# Nanobody substitutions against elongation factor 1-beta

Our target was elongation factor 1-beta from the Asgard group: MGEVLLVYEIRPETPEVTPKRLEELVRSKLPENVQMQDNPEEKPLFFGLVGIIGQFIIPEEDGAQDNLEDILNSIEEVSSIQMTFVTRL

Our starting binder was this nanobody: EVQLVESGGGLVQPGRSLTLSCAASGFISSRHFMGWYRQAPGKQRELVAAISLRYIGYADSVKGRFTISRDNAKNSIYLQMNSLRPEDTALYYCAALVIRKYNANDYWGQGTQVTVSS

Backbone model:
């Protein structure tokens, strides 16, 4: 059973949502079979928004990517996500 | 595609007021950020004010003097600049960050010059 590394830019809803807060919210919702790498890079955006670059390891299974995206989009403080990289491990 | 056109810049004396306008063409909703940046000669471009459905924010240097507002019917934002000072002299840019569920794009206007001088 293989694993996949997925990299997402995760953008906050307002500048008041800090990168640390974004990371905490994401980790709180991840299922047991999804690993989020430590120390996500911060990415400054316009208007004082600061996103994070989240790196996730998931099982290579049907629907696993969609489930991760559903979880990330469920977070009220997240305005958008964008996959920037994907590779098999 | 979004295009932004600023107007309202000019030469004014210290203590006076100006209103800048920015009209957007193309799709921008109230959920998207719009706002104003400025760049003085020899300095980096800096955020002045930002507005979205859930947020209004100002740079410390303009707080209490500048007010950003939005007219969704005209697809426009405004910057009311009161008590202008010489240090407010800059090229003022309208900007938009169109955040969608799965991407984001930034747009800039061409800028309008504000000069505050005796």

Let's look at the site, numbering each chain sequentially rather than by antibody convention. The target's Phe46 and Phe47 lay against the binder's framework and its binding loops, the CDRs. A target loop running from Glu13 to Glu16 met CDR1 and CDR2, while CDR3 reached the target's Arg11, Asn73, Ser79 and Ile81.

Every structure and binding effect here was computed, not measured. Each candidate was built on the best design so far, which we'll call the baseline.

## Phe33→Leu

With Phe33→Leu in CDR1, predicted binding went down. Phenylalanine had rested against the target's Pro15, Phe47 and Leu49, whereas the leucine candidate could not be placed reliably. Perhaps this background needed the larger side chain. The baseline stood.

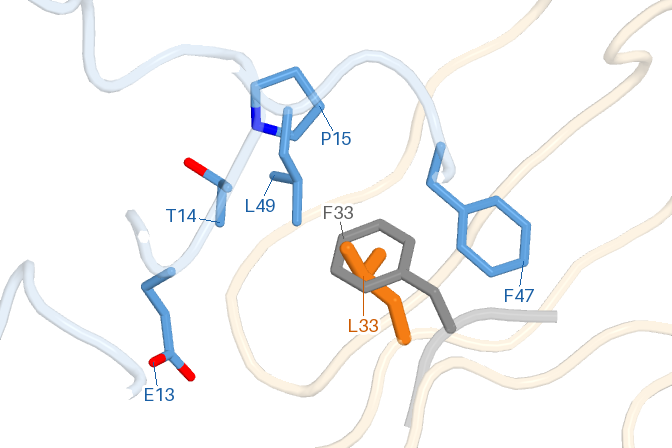
Phe33→Leu near target Pro15, Phe47 and Leu49, with the old side chain gray, the new one orange and target residues blue. The close-ups each come from a single predicted structure, whose polar contacts are dashed; the discussion ignores those that don't recur across predictions.

## Tyr102→Phe

On this prediction, Tyr102→Phe in CDR3 made binding about the same. The ring still met the target's Ile81 and added Glu69, while binder Arg54 stopped packing against target Glu13. The hydroxyl seemed dispensable here, but the baseline kept tyrosine.

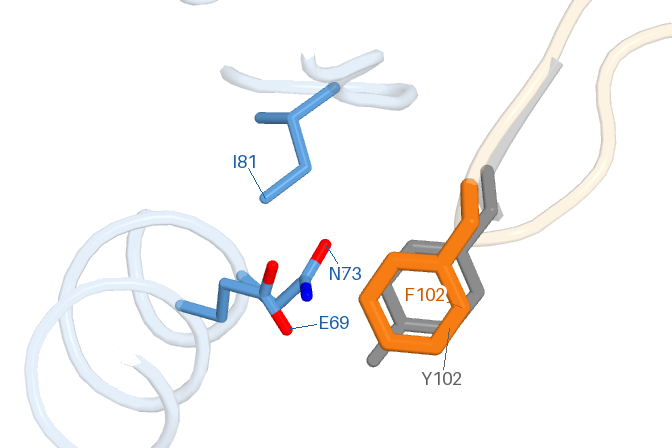
Tyr102→Phe with target Glu69, Asn73 and Ile81.

## Phe33→Ile

Phe33→Ile left the binder's modelled hold looser and was set aside. No dependable pose emerged, so we can only infer that a smaller, branched side chain poorly replaced the ring against the target's Pro15, Phe47 and Leu49.

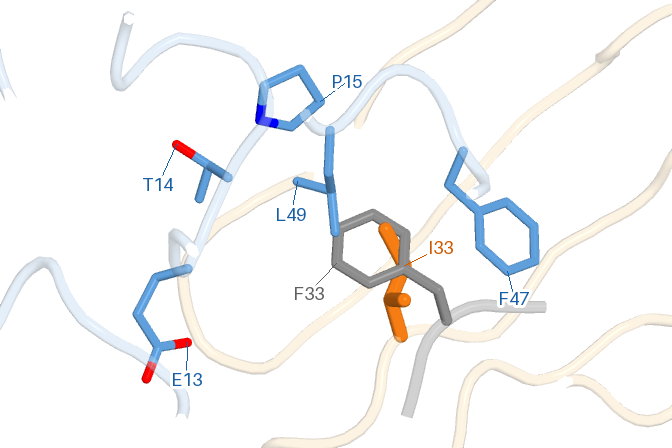
Phe33→Ile with target Pro15, Phe47 and Leu49.

## Asn103→Tyr

Asn103→Tyr in CDR3 produced predicted binding roughly equivalent to the baseline's. Asparagine had grazed the target's Arg11, Ser80, Ile81 and Gln82; tyrosine brushed only Arg11. Binder Arg54 also lost its packing and salt bridge with target Glu13, at no evident net cost. Asparagine stayed.

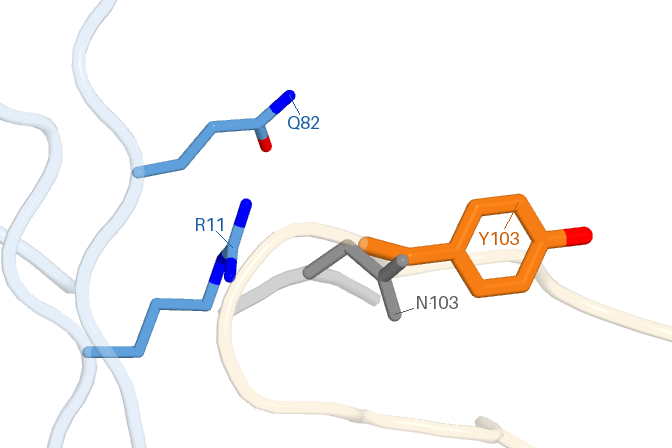
Asn103→Tyr with target Arg11 and Gln82.

## Tyr55→Arg

Tyr55→Arg in CDR2 was predicted to reduce affinity and was dropped. Tyrosine had lain along the target's Thr14, Pro15 and Glu16, and arginine gave no trustworthy pose. A flat ring probably suited that proline better than a flexible, charged chain did.

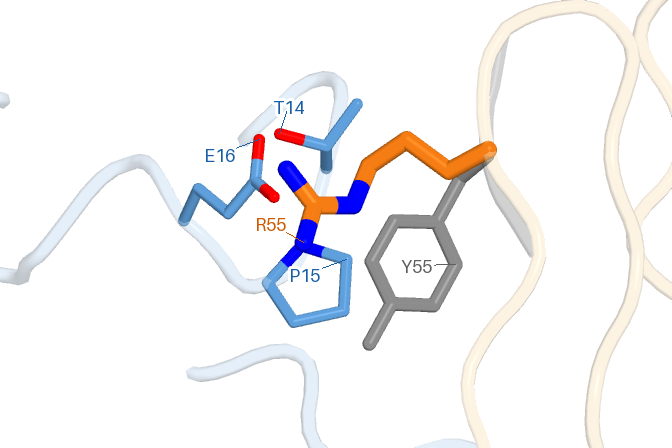
Tyr55→Arg laid onto the earlier pose, with target Thr14, Pro15 and Glu16.

## Asp106→Glu

With Asp106→Glu in CDR3, predicted binding rose sharply. Both acids packed against the target's Phe46, but glutamate also hydrogen-bonded to its backbone. The extra methylene apparently supplied reach without changing the charge. This candidate became the baseline.

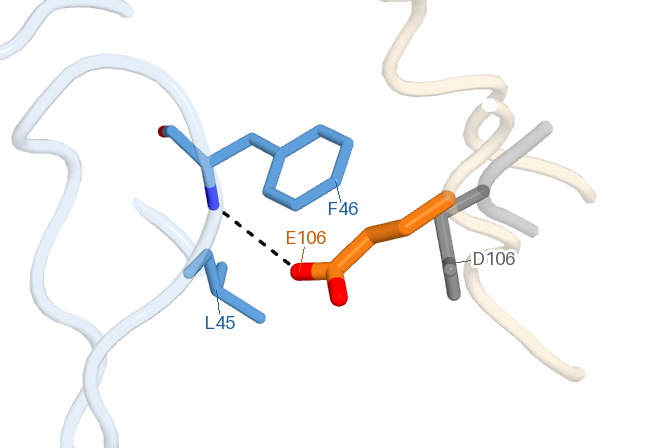
Asp106→Glu with target Leu45 and Phe46.

## Tyr55→Leu/Glu106→Ser

Tyr55→Leu/Glu106→Ser made binding far weaker in the prediction, and neither was kept. The pair removed the ring lying along the target's Thr14 to Glu16 and the acid reaching its Phe46 backbone. The resulting pose was uncertain, and either loss could have been responsible.

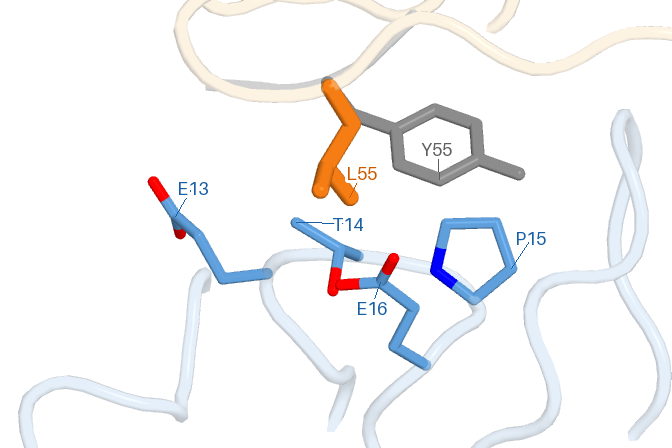
Tyr55→Leu laid onto the earlier pose, with target Glu13 through Glu16.

## Leu97→Val

Leu97→Val in CDR3 left the computed hold much looser, so leucine stayed. Leucine had contacted the target's Phe47; valine touched Phe46 as well. However, binder Ala95 lost its contact with target Phe46, and binder Glu106 lost its hydrogen bond there. The shorter side chain may have shifted how the whole patch sat.

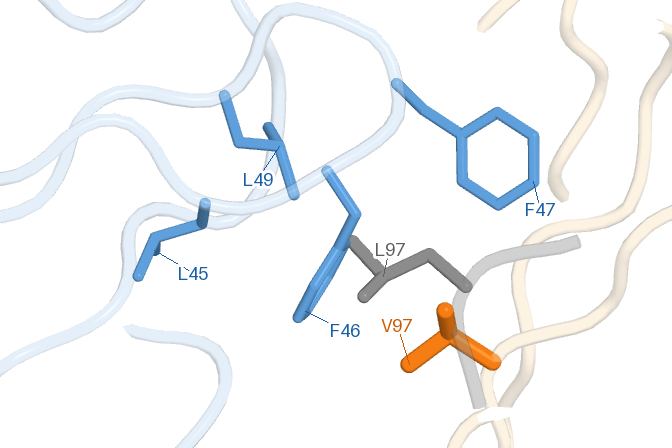
Leu97→Val with target Phe46, Phe47 and Leu49.

## Ile99→Ser/Asn103→Tyr

Ile99→Ser/Asn103→Tyr produced tighter predicted binding and became the baseline. Both CDR3 positions only skimmed the target before and after, with the new serine near its Ser79 and Ser80, and the tyrosine near its Arg11, Ser80 and Ile81. Binder Arg54 lost its salt bridge to target Glu13. These contacts did not explain the gain. Tyrosine alone had been neutral on an earlier baseline, but serine was never tested alone.

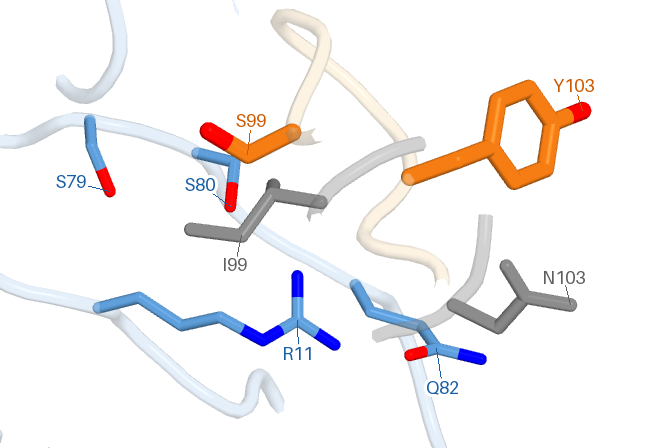
Ile99→Ser/Asn103→Tyr with target Arg11, Ser79, Ser80 and Gln82.

## Glu106→Trp

The prediction classed Glu106→Trp as strongly affinity-reducing, and glutamate remained. It had sat against the target's Phe46, while the tryptophan candidate found no convincing placement. The rigid double ring was plausibly too bulky.

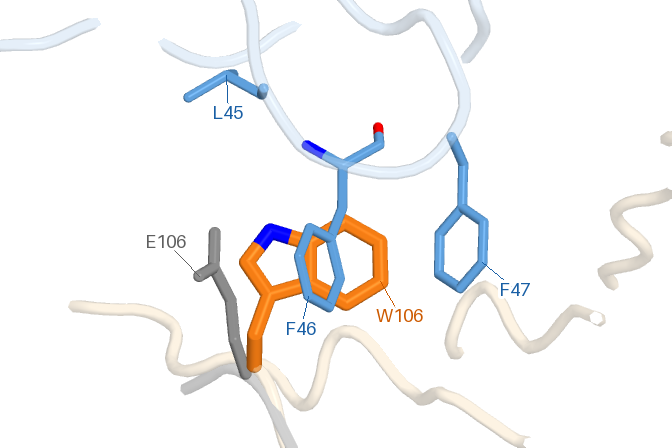
Glu106→Trp laid onto the earlier pose, with target Leu45, Phe46 and Phe47.

## Phe33→Leu

With Phe33→Leu on the current baseline, predicted binding went up, and the substitution was carried forward. Leucine kept contact with the target's Phe47 and Leu49 but gave up Pro15. Binder Tyr37 gained packing against target Phe46, and binder Tyr102 a hydrogen bond to target Glu69. Recall that this substitution had hurt earlier: the intervening CDR3 changes may have let the binder settle around a smaller side chain.

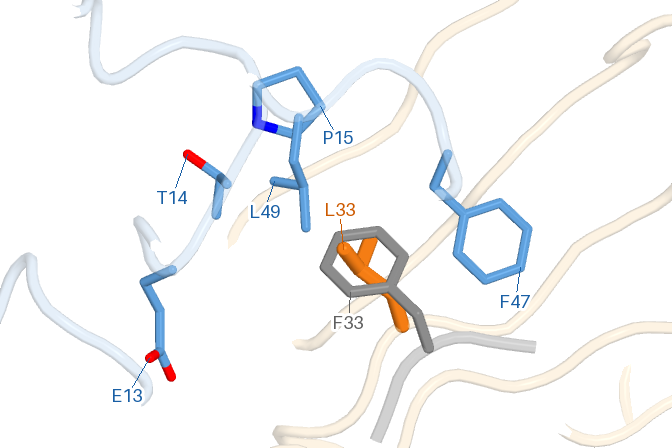
Phe33→Leu with target Pro15, Phe47 and Leu49.

## Gly57→Asn

On this prediction, Gly57→Asn in CDR2 made binding weaker, so glycine stayed. Neither residue touched the target consistently, but binder Arg31 lost its salt bridge to target Glu13. Glycine's backbone freedom may have helped position the loops.

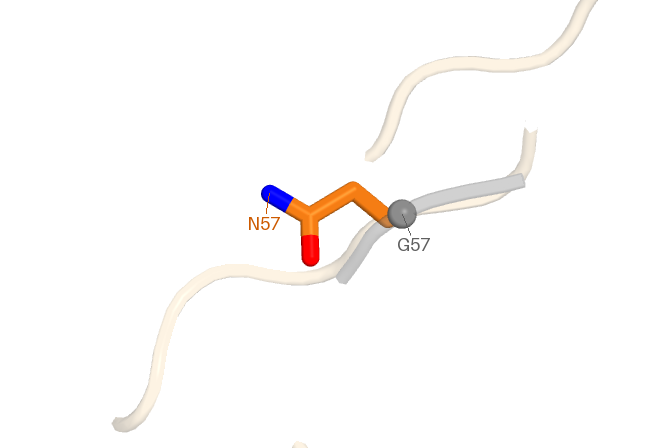
Gly57→Asn, with no target residue close enough to draw.

## Tyr55→Arg

Tyr55→Arg left the modelled hold far looser than this baseline's and was discarded. Without the ring against the target's Thr14, Pro15 and Glu16, the pose was again unreliable. A positive charge near the acidic loop seemed no substitute for packing.

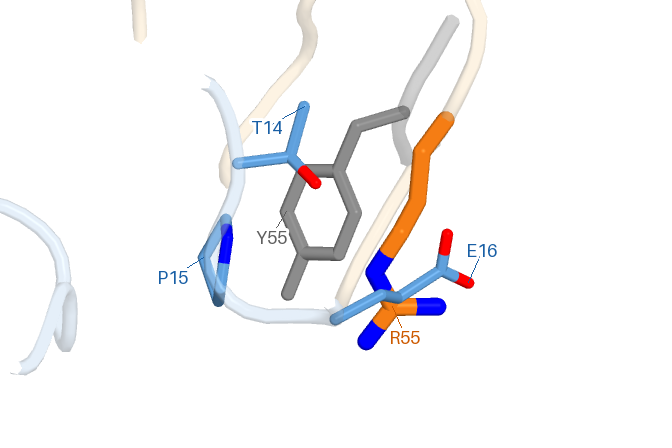
Tyr55→Arg laid onto the earlier pose, beside target Thr14, Pro15 and Glu16.

## His32→Asp

His32→Asp in CDR1 produced tighter computed binding and joined the baseline. Neither residue made lasting contact with the target. Over in CDR3, Ser99 traded hydrogen bonds with target Ser79 and Ser80 for packing against Ser79, and binder Lys101 lost a backbone hydrogen bond to that same residue. The contacts offered no clear reason for the improvement.

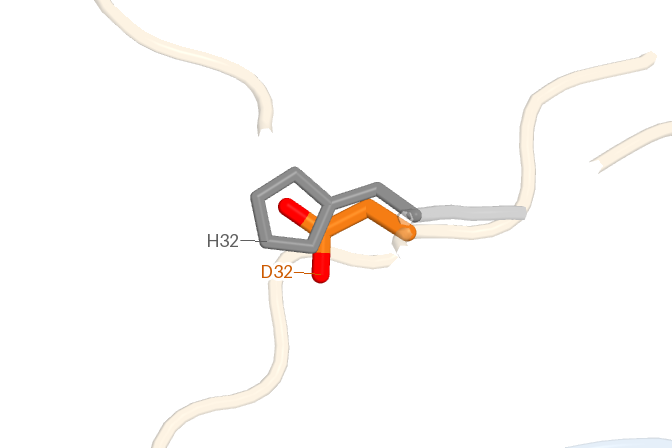
His32→Asp, with no target residue near enough to show.

## Arg54→Asn/Ala95→Phe

Arg54→Asn/Ala95→Phe was predicted to reduce affinity greatly and was not adopted. In CDR2, Arg54 had formed salt bridges with the target's Glu13 and Glu76; in CDR3, Ala95 had nestled against its Phe46 and Phe47. The candidate had no credible pose. Lost charge, added bulk or both could have accounted for that.

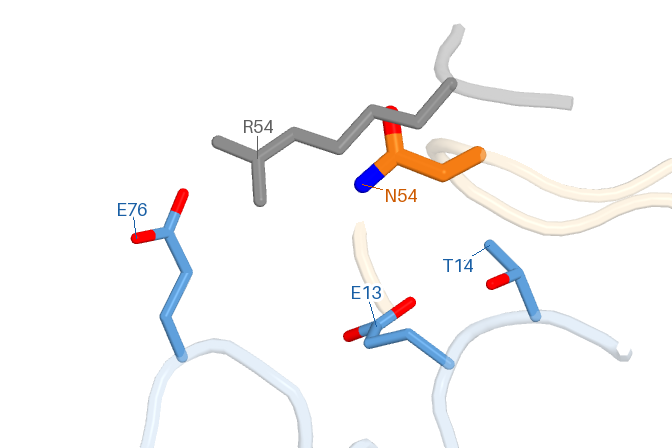
Arg54→Asn with target Glu13, Thr14 and Glu76.

## Tyr55→Phe/Glu106→Asp

With Tyr55→Phe/Glu106→Asp, predicted binding fell, and the baseline stood. Phenylalanine still lay along the target's Thr14 to Glu16, and aspartate still met its Phe46. These unchanged contacts left the decline unexplained, although the shorter acid had also fared worse earlier.

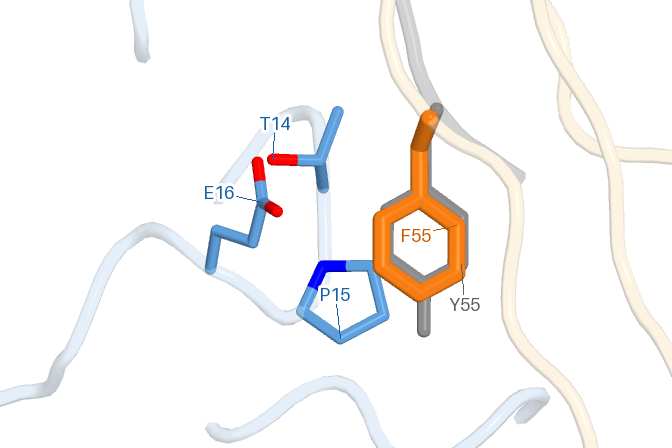
Tyr55→Phe with target Thr14, Pro15 and Glu16.

## His32→Asp/Phe33→Leu/Ile99→Ser/Asn103→Tyr/Asp106→Glu

The best design overall carried these five substitutions. It had a confidently modelled interface and was predicted to bind far better than the start.

Here is its sequence: EVQLVESGGGLVQPGRSLTLSCAASGFISSRDLMGWYRQAPGKQRELVAAISLRYIGYADSVKGRFTISRDNAKNSIYLQMNSLRPEDTALYYCAALVSRKYYANEYWGQGTQVTVSS

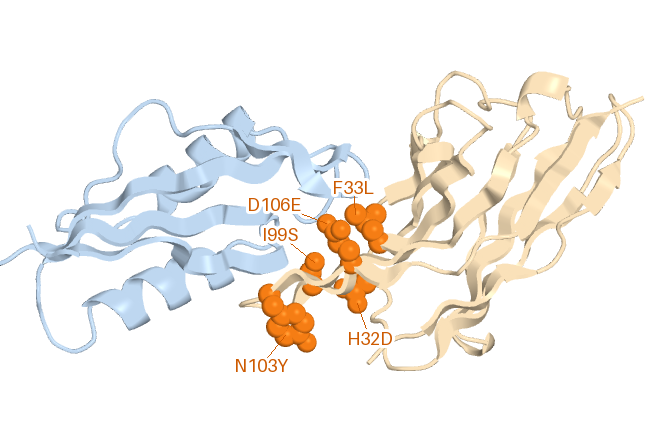
The whole final complex, with the target pale blue, the binder pale orange and side chains differing from the start as orange spheres.

So what did this target want? The predictions favored a largely hydrophobic cradle for its Phe46 and Phe47, built from binder Leu33, Tyr37, Leu47, Ala50, Ala95, Leu97 and Trp108, with glutamate at 106 giving the clearest single gain. They favored tyrosine at binder position 55 against the target's Pro15 loop. The best design also kept binder Arg31 and Arg54 facing target glutamates, and binder Lys101 and Tyr102 against target Asn73 and Ile81.

Within the binder, the predictions disfavored arginine at 55, asparagine at 57, valine at 97, tryptophan at 106, and asparagine at 54 paired with phenylalanine at 95. They favored Asp32 and the Ser99/Tyr103 pair despite little direct contact. At position 33, both smaller side chains hurt the starting design, and leucine was favored only once CDR3 had changed.